User: Here is a nanobody designed against naphthalene 1,2-dioxygenase from Pseudomonadota.

Target: MSGDWIDVAAQTDLPDNDVVAVRAGNGEIALYAVDGTVYATDNVCTHGNARLCDGFLEGAEIECPLHQGRFDVRTGQALCAPLTDDLRTYPVKIADGRVFVQVG

Starting binder: QVQLVESGGALVQPGGSLRLSCAASGFTFSTYIMRWYRQAPGKEREWVAGIVVIYDVTSYEDSVKGRFTISRDDARNTVYLQMNSLKPEDTAVYYCAAKRLYLFVGLVPYRYWGQGTQVTVSS

This is the structural model for those sequences.
């Protein structure tokens, strides 16, 4: 019923106020550290094949490195780009110093 | 092995212009994202501008759009920040940073930093 929780990273490996990619099964997920909270979205931008881990994170907004579209990493909402679909987000939990993402 | 050396910081009057340089060595320039950050006294370091070198795509923090321009010189392995219409609130130490494209967790360091160059905008 619920998707699986996948251990994707040590919490201490996440850079503050930046984005990195992780592998979760066969997929790529972008993790964002925003003021001590970790969020997760698909790593591939919805309006192109650019990777969000290469983008520019300002506050809770990630800017795609290729098309300069912006998304709210907390909700996945596309901002200022009406032809761009929202990002898929994933639940995140932290347990015993590890970061888990729920896929499926 | 990766080194970033910033230069060009100075004291300038409001409305003035200044060009910062970031000379990079020890890596293939085109496989990195080059960024400028700044840190004002008593504040946290904040992102200012970035360039994804291989795509030649630039982006700017909102308060500097239209005033600052990031550019590159591939022959010199150098990134520039042209700062125009400078304001007192632009006063800060400016840092150059390099981040690998397609950075997955576990690759360290996440970013390489220069030592900074001081920009002061004052009458």
């Amino acid at each position: 019923m619920s998707g699986d929780w996948i251990d994707v990273a040590a919490q201490t490996d996440l850079p503050d106020n930046d984005v990195v990619a992780v592998r979760a099964g066969n997929g790529e997920i972008a993790l964002y550290a925003v003021d001590g909270t970790v969020y997760a979205t698909d790593n591939v931008c919805t309006h192109g094949n650019a990777r969000l881990c290469d983008g520019f994170l300002e506050g809770a907004e990630i800017e795609c490195p290729l098309h300069q579209g912006r998304f709210d990493v907390r909700t996945g909402q596309a901002l200022c780009a009406p032809l761009t679909d929202d990002l898929r987000t994933y639940p995140v939990k932290i347990a015993d110093g590890r970061v888990f993402v729920q896929v499926g | 092995q990766v080194q970033l050396v910033e230069s060009g910081g100075a004291l300038v009057q409001p409305g003035g212009s200044l060009r910062l340089s970031c000379a990079a060595s020890g890596f293939t320039f085109s496989t990195y994202i080059m960024r400028w950050y700044r840190q004002a006294p008593g504040k946290e370091r904040e992102w200012v501008a970035g360039i994804v070198v291989i795509y030649d795509v630039t982006s700017y923090e909102d308060s500097v759009k239209g005033r600052f321009t990031i550019s590159r010189d591939d022959a010199r392995n150098t990134v520039y920040l042209q700062m125009n219409s400078l304001k007192p609130e632009d006063t800060a130490v400016y840092y150059c940073a390099a981040k690998r494209l397609y950075l997955f967790v576990g690759l360290v360091p996440y970013r390489y930093w220069g030592q900074g160059t001081q920009v002061t905008v004052s009458s």

How does it sit on the target?

Expert: The structures and binding effects discussed here are computed rather than measured. Numbering is sequential along each chain, not an antibody scheme.

The binder's Ile33, Trp47, Val52 and Ser59 surround target Phe56, while its Arg35, Lys99 and Arg111 form salt bridges with target Asp18. CDR2 lies against target Pro65, Leu66 and Gln68, and CDR3 pairs backbone to backbone with target Ala21.

User: How does the Ile33Asn/Phe104Ile variant compare with the start in affinity?

Expert: It is predicted to match it closely, so the start remains the running best. Asn33 trades packing on target Asp54 and Phe56 for a hydrogen bond to that aspartate. Ile104 keeps target Ala21 but loses Val22, Arg23 and Glu28. New contacts may offset the losses.

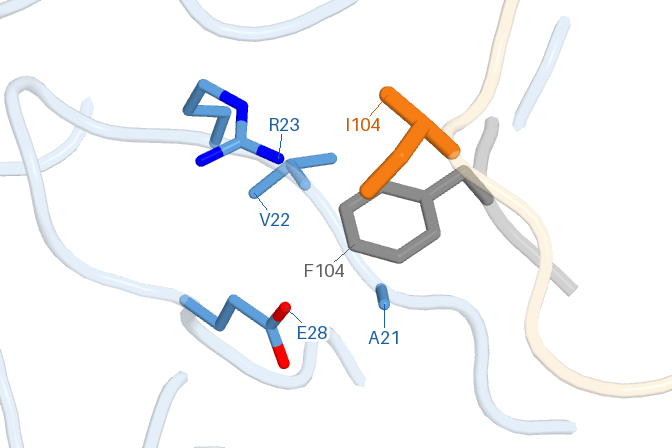
Phe104Ile beside target Ala21, Val22, Arg23 and Glu28, with the old side chain gray, the new orange and the target blue. In every panel, a dashed line is a polar contact in that particular model; only those that persist from model to model count as bonds in the text.

User: If Tyr102Glu/Val105Ile/Tyr110Lys went into the binder, would the complex be more or less stable?

Expert: Less stable, by prediction, with no reliable pose. Tyr102 hydrogen-bonds to target Glu28 and Arg51, while Val105 and Tyr110 rest against target Asp13. A glutamate near target Glu28 may be repelled, though any of the edits could contribute.

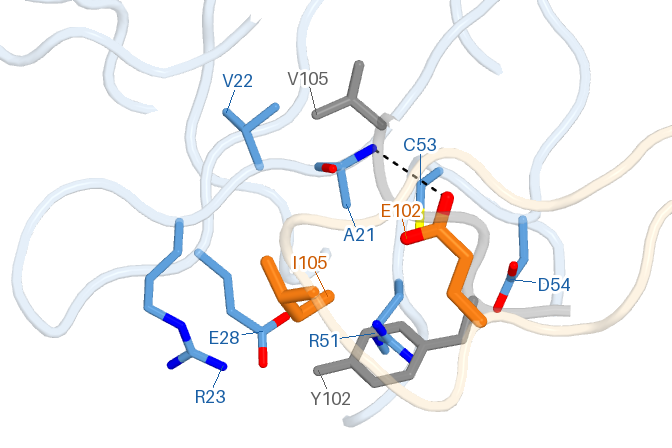
Tyr102Glu/Val105Ile near target Ala21, Glu28, Arg51 and Asp54.

User: What does Tyr55Ser/Thr58Ile do to affinity?

Expert: It lowers predicted affinity, and the pose is uncertain. Serine may be too short to replace Tyr55 against target Leu66. Thr58 bonds to target Gln68 through its backbone, so that edit's effect is unclear.

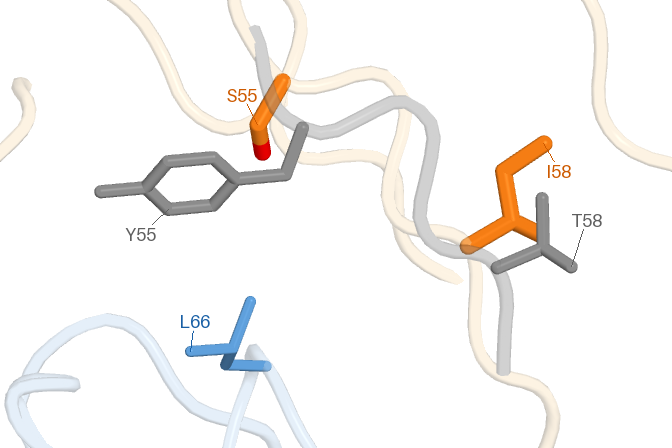
Tyr55Ser/Thr58Ile with target Leu66.

User: How does Val57Thr/Arg111Phe compare with the running best?

Expert: It outperforms it in predicted affinity, and both edits carry forward. Val57 packs against target Pro65; the similarly shaped threonine hydrogen-bonds to that proline's backbone and touches target Gln68. Phe111 gives up the salt bridge to target Asp18, which therefore seems dispensable.

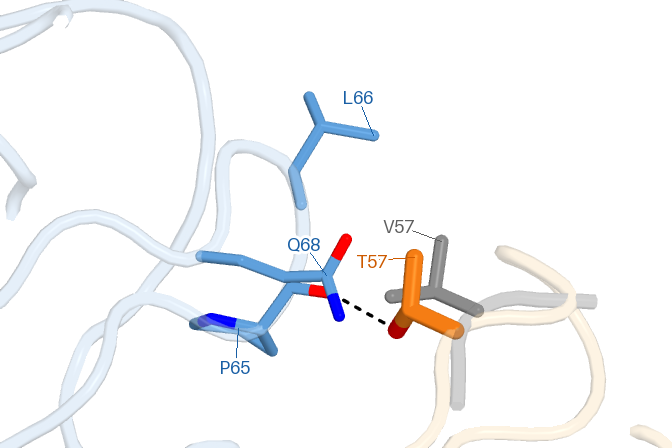
Val57Thr beside target Pro65, Leu66 and Gln68.

User: Would Gly50Thr/Ser59Ala/Tyr102Asn make the complex more or less stable?

Expert: Less stable in the model. Ala59 loses the hydrogen bond to target Glu63, and Asn102 the one to target Glu28. Thr50 presses on target Phe56 while binder Ile33 loses that contact, suggesting crowding.

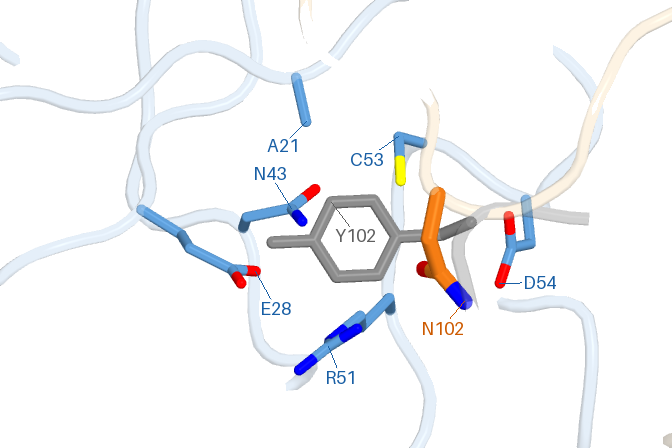
Tyr102Asn near target Glu28, Arg51 and Asp54.

User: What does Tyr55Lys/Phe111Leu do to affinity?

Expert: It is predicted to lower it. Tyr55 covers target Pro65 and Leu66, whereas the flexible lysine finds no lasting contact. Binder position 111 only grazes target Asp18 either way, so losing the tyrosine is the likelier cause.

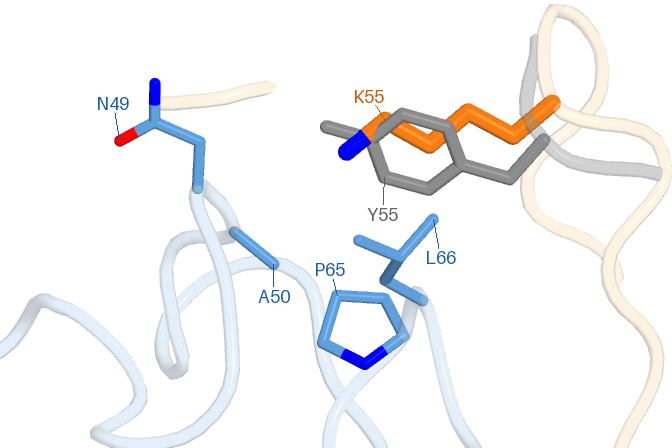
Tyr55Lys near target Asn49, Ala50, Pro65 and Leu66.

User: How does Thr58Ser/Tyr102Lys measure up against the running best?

Expert: It falls far short in predicted affinity, without a dependable pose. Lysine removes the ring lying on target Glu28 and Arg51 and may repel that arginine. Ser58 could in principle keep its backbone bond to target Gln68.

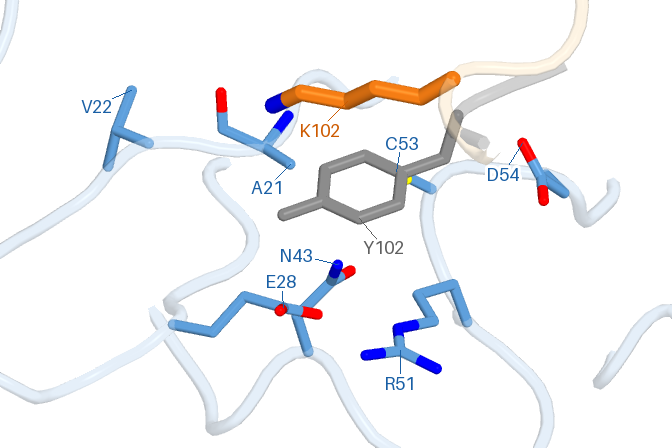
Tyr102Lys laid onto the earlier pose, near target Glu28, Arg51 and Asp54.

User: With Arg35Trp/Ser59Asn, would the complex be more or less stable?

Expert: Much less stable, by prediction, and the binder cannot be placed reliably. Tryptophan cannot reproduce Arg35's salt bridge to target Asp18, and asparagine may fit poorly where Ser59 meets target Phe56 and Glu63.

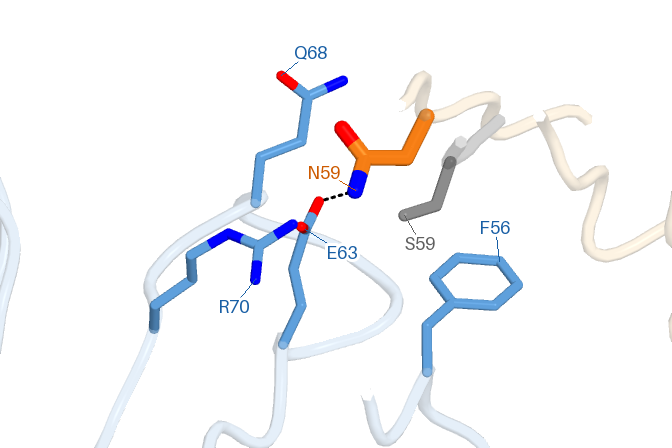
Ser59Asn beside target Phe56, Glu63, Gln68 and Arg70.

User: What does Leu107Glu/Val108Gly do to affinity?

Expert: It raises predicted affinity, giving a new running best. Neither position steadily touches the target before or after. Elsewhere, binder Arg35 gains packing on target Phe56 and binder Tyr110 bonds to target Val19's backbone, while binder Lys99 loses its salt bridge. The loop may settle differently, but direct contacts do not explain the gain.

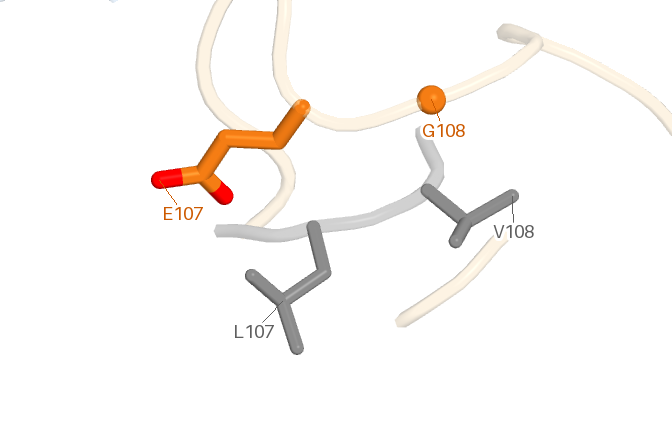
Leu107Glu/Val108Gly, with no target residue close enough to draw.

User: How does Gly50Ala/Val52Pro compare with the running best?

Expert: Its predicted affinity falls far short. Val52 touches target Phe56 and Pro65, whereas proline merely brushes target Asp54, and Ala50 holds no contact. The pose shifts, and binder Ile33 and Arg35 also leave target Phe56, suggesting that the cluster around this ring matters.

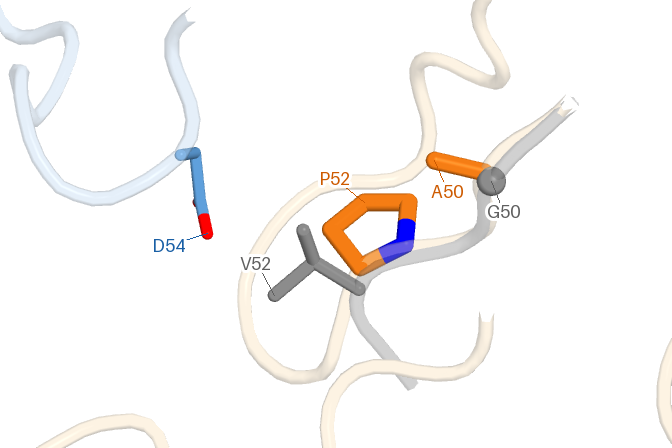
Gly50Ala/Val52Pro near target Asp54, with the old binder laid onto the new pose.

User: Would Tyr55Glu/Thr57Ala/Phe104Arg make the complex more or less stable?

Expert: Far less stable in the model, with no trustworthy pose. The edits remove a ring and a hydroxyl that both engage target Pro65. Arg104 also puts a positive charge where phenylalanine lies against target Arg23, possibly causing repulsion.

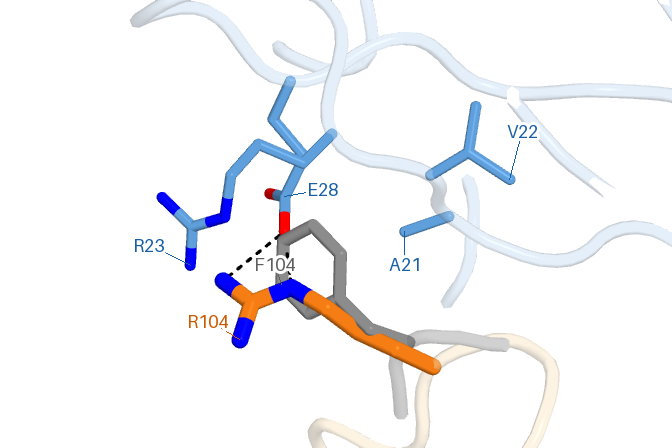
Phe104Arg beside target Ala21, Val22, Arg23 and Glu28.

User: What does Tyr102Pro/Val105Pro do to affinity?

Expert: It sharply lowers predicted affinity and leaves the pose unresolved. The backbones of Tyr102 and Val105 hydrogen-bond to target Asp54 and Ala21, respectively. Proline lacks an amide hydrogen and restricts the backbone, so it may disrupt both bonds.

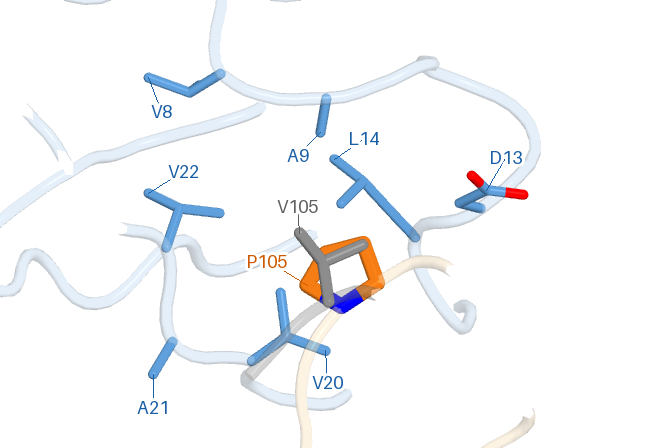
Val105Pro near target Asp13, Val20, Ala21 and Val22.

User: How does Tyr55Arg/Phe104Ile stand against the running best?

Expert: It falls far short in predicted affinity, and its placement is uncertain. Both edits remove aromatic packing. Since Ile104 is tolerated alongside Asn33 in an earlier background, suspicion leans toward losing Tyr55 from target Pro65 and Leu66.

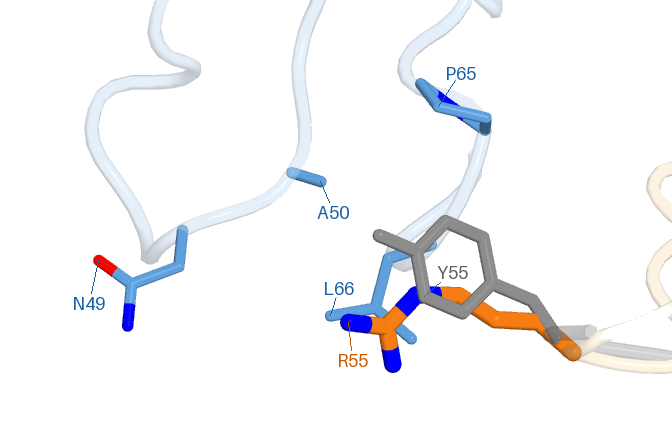
Tyr55Arg laid onto the earlier pose, near target Ala50, Pro65 and Leu66.

User: If Thr57Ile/Arg100Thr went in, would the complex be more or less stable?

Expert: Much less stable, by prediction, with no settled pose. Isoleucine adds bulk and cannot make Thr57's hydrogen bond to target Pro65. Arg100 only skims target Asp54, though its charge could still matter.

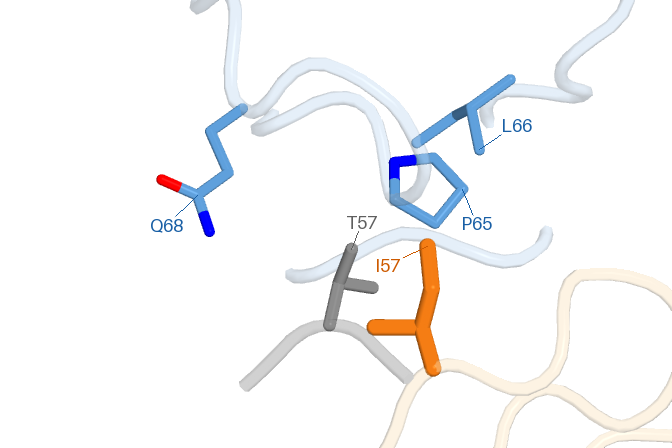
Thr57Ile beside target Pro65, Leu66 and Gln68.

User: What does Gly50Val/Tyr55Trp/Phe104Tyr do to affinity?

Expert: It lowers predicted affinity greatly. Both new rings keep the old packing, and Tyr104 adds a hydrogen bond to target Glu28. However, Val50 contacts target Phe56 while binder Ile33, Arg35 and Val52 all lose it, so one added side chain may be displacing several useful ones.

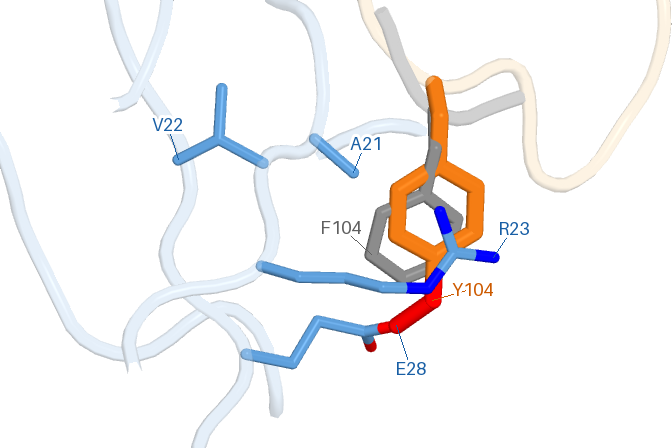
Phe104Tyr beside target Ala21, Val22, Arg23 and Glu28.

User: How does Ile33Ser/Tyr102Ser/Tyr110Leu compare with the running best?

Expert: It is predicted to outperform it, and all three edits carry forward. Ser102 gives up target Glu28 but keeps Arg51 and adds a side-chain hydrogen bond to Asp54. Ser33 loses isoleucine's packing, and Leu110 retains only target Val20. Meanwhile, binder framework residues Tyr37, Glu44 and Trp47 gain contacts with target Asp18, Asn17 and Glu58, respectively. Smaller side chains may let the framework approach, but no single edit can take credit.

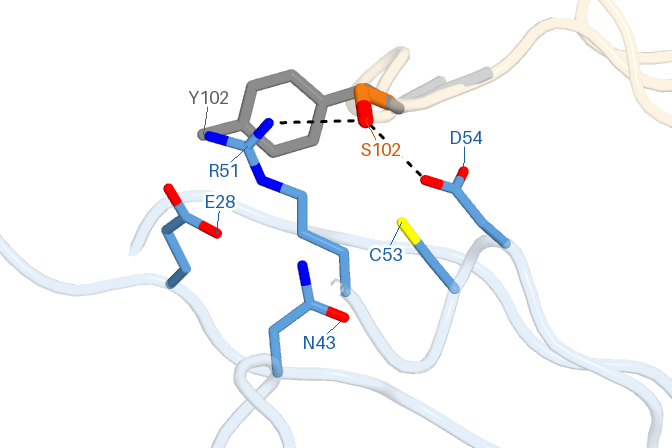
Tyr102Ser near target Glu28, Arg51 and Asp54.

User: Would Ser102Ala/Val105Pro make the complex more or less stable?

Expert: Less stable in the model. Ala102 keeps its backbone bond but loses the hydroxyl's bonds to target Arg51 and Asp54. Pro105 preserves valine's packing yet loses the backbone pairing with target Ala21. Both changes point to hydrogen bonding as the cost.

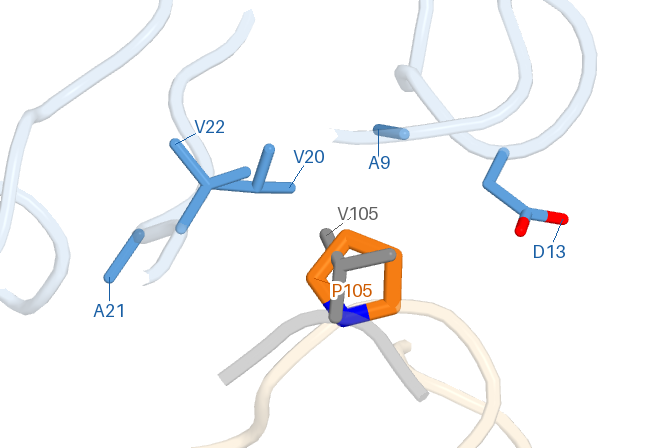
Val105Pro beside target Asp13, Val20, Ala21 and Val22.

User: What does Thr57Val/Phe104Ser do to affinity?

Expert: It lowers predicted affinity steeply. Val57 still touches target Gln68 but cannot hydrogen-bond to Pro65. Ser104 bonds to target Glu28, probably a poor exchange for the ring's broad packing across target Val22, Arg23, Glu28 and Arg51.

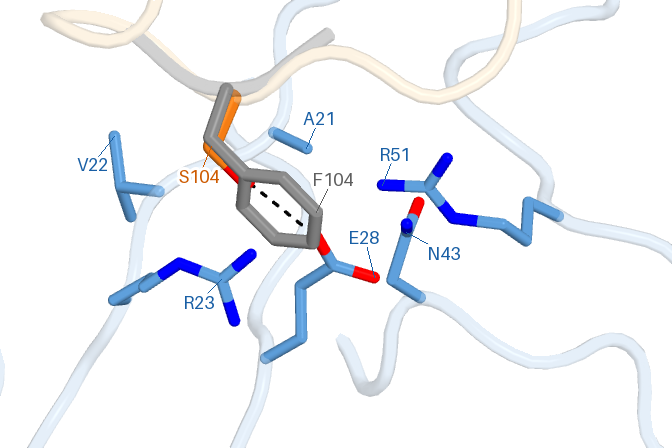
Phe104Ser near target Ala21, Arg23, Glu28 and Arg51.

User: How does Arg35Tyr/Val52Tyr compare with the running best?

Expert: It falls far short in predicted affinity. Tyr35 loses the salt bridge to target Asp18 and the bond to Gly55's backbone. Tyr52 leaves target Phe56 for Gly55, Glu63 and Pro65. The pose shifts and binder Tyr37, Glu44 and Trp47 lose contacts, suggesting that the larger rings unseat the framework.

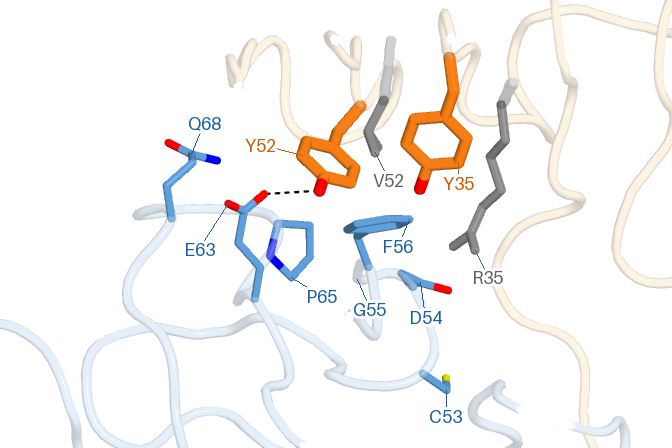
Arg35Tyr/Val52Tyr near target Gly55, Phe56, Glu63 and Pro65.

User: Which design is best overall?

Expert: The one carrying Ile33Ser/Val57Thr/Tyr102Ser/Leu107Glu/Val108Gly/Tyr110Leu/Arg111Phe. It is predicted to bind far better than the start, with a confidently modelled interface in which binder Glu107 also forms a salt bridge with target Arg23.

Its sequence: QVQLVESGGALVQPGGSLRLSCAASGFTFSTYSMRWYRQAPGKEREWVAGIVVIYDTTSYEDSVKGRFTISRDDARNTVYLQMNSLKPEDTAVYYCAAKRLSLFVGEGPLFYWGQGTQVTVSS

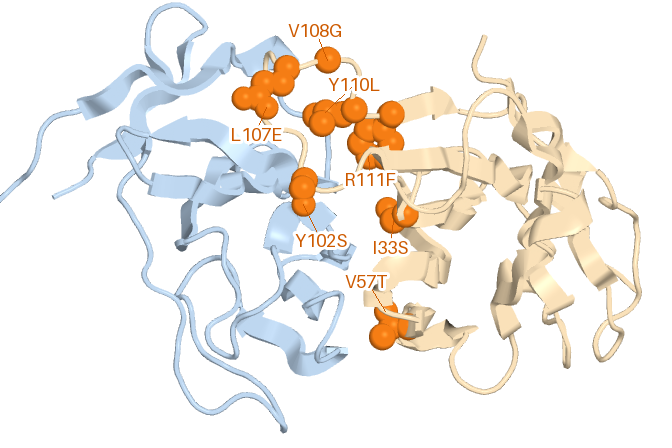
The whole final complex, with the target pale blue, the binder pale orange and side chains that differ from the start as orange spheres.

User: What does this target want from a binder?

Expert: The predictions favor positive charge at binder Arg35 and Lys99, facing target Asp18, and snug packing by binder Trp47, Val52 and Ser59 around target Phe56, with binder Gly50 leaving room. Against the target's Pro65 loop, they favor Tyr55's ring and Thr57's hydroxyl.

In CDR3, they favor a small hydroxyl at 102 for target Arg51 and Asp54, a sizeable hydrophobic side chain at 104, and a residue at 105 whose backbone can pair with target Ala21.

They disfavor variants with added bulk at binder 50, proline at 52, 102 or 105, aromatics at 35, or charge at 55, 102 or 104. Because every variant combines edits, each of these preferences remains an inference.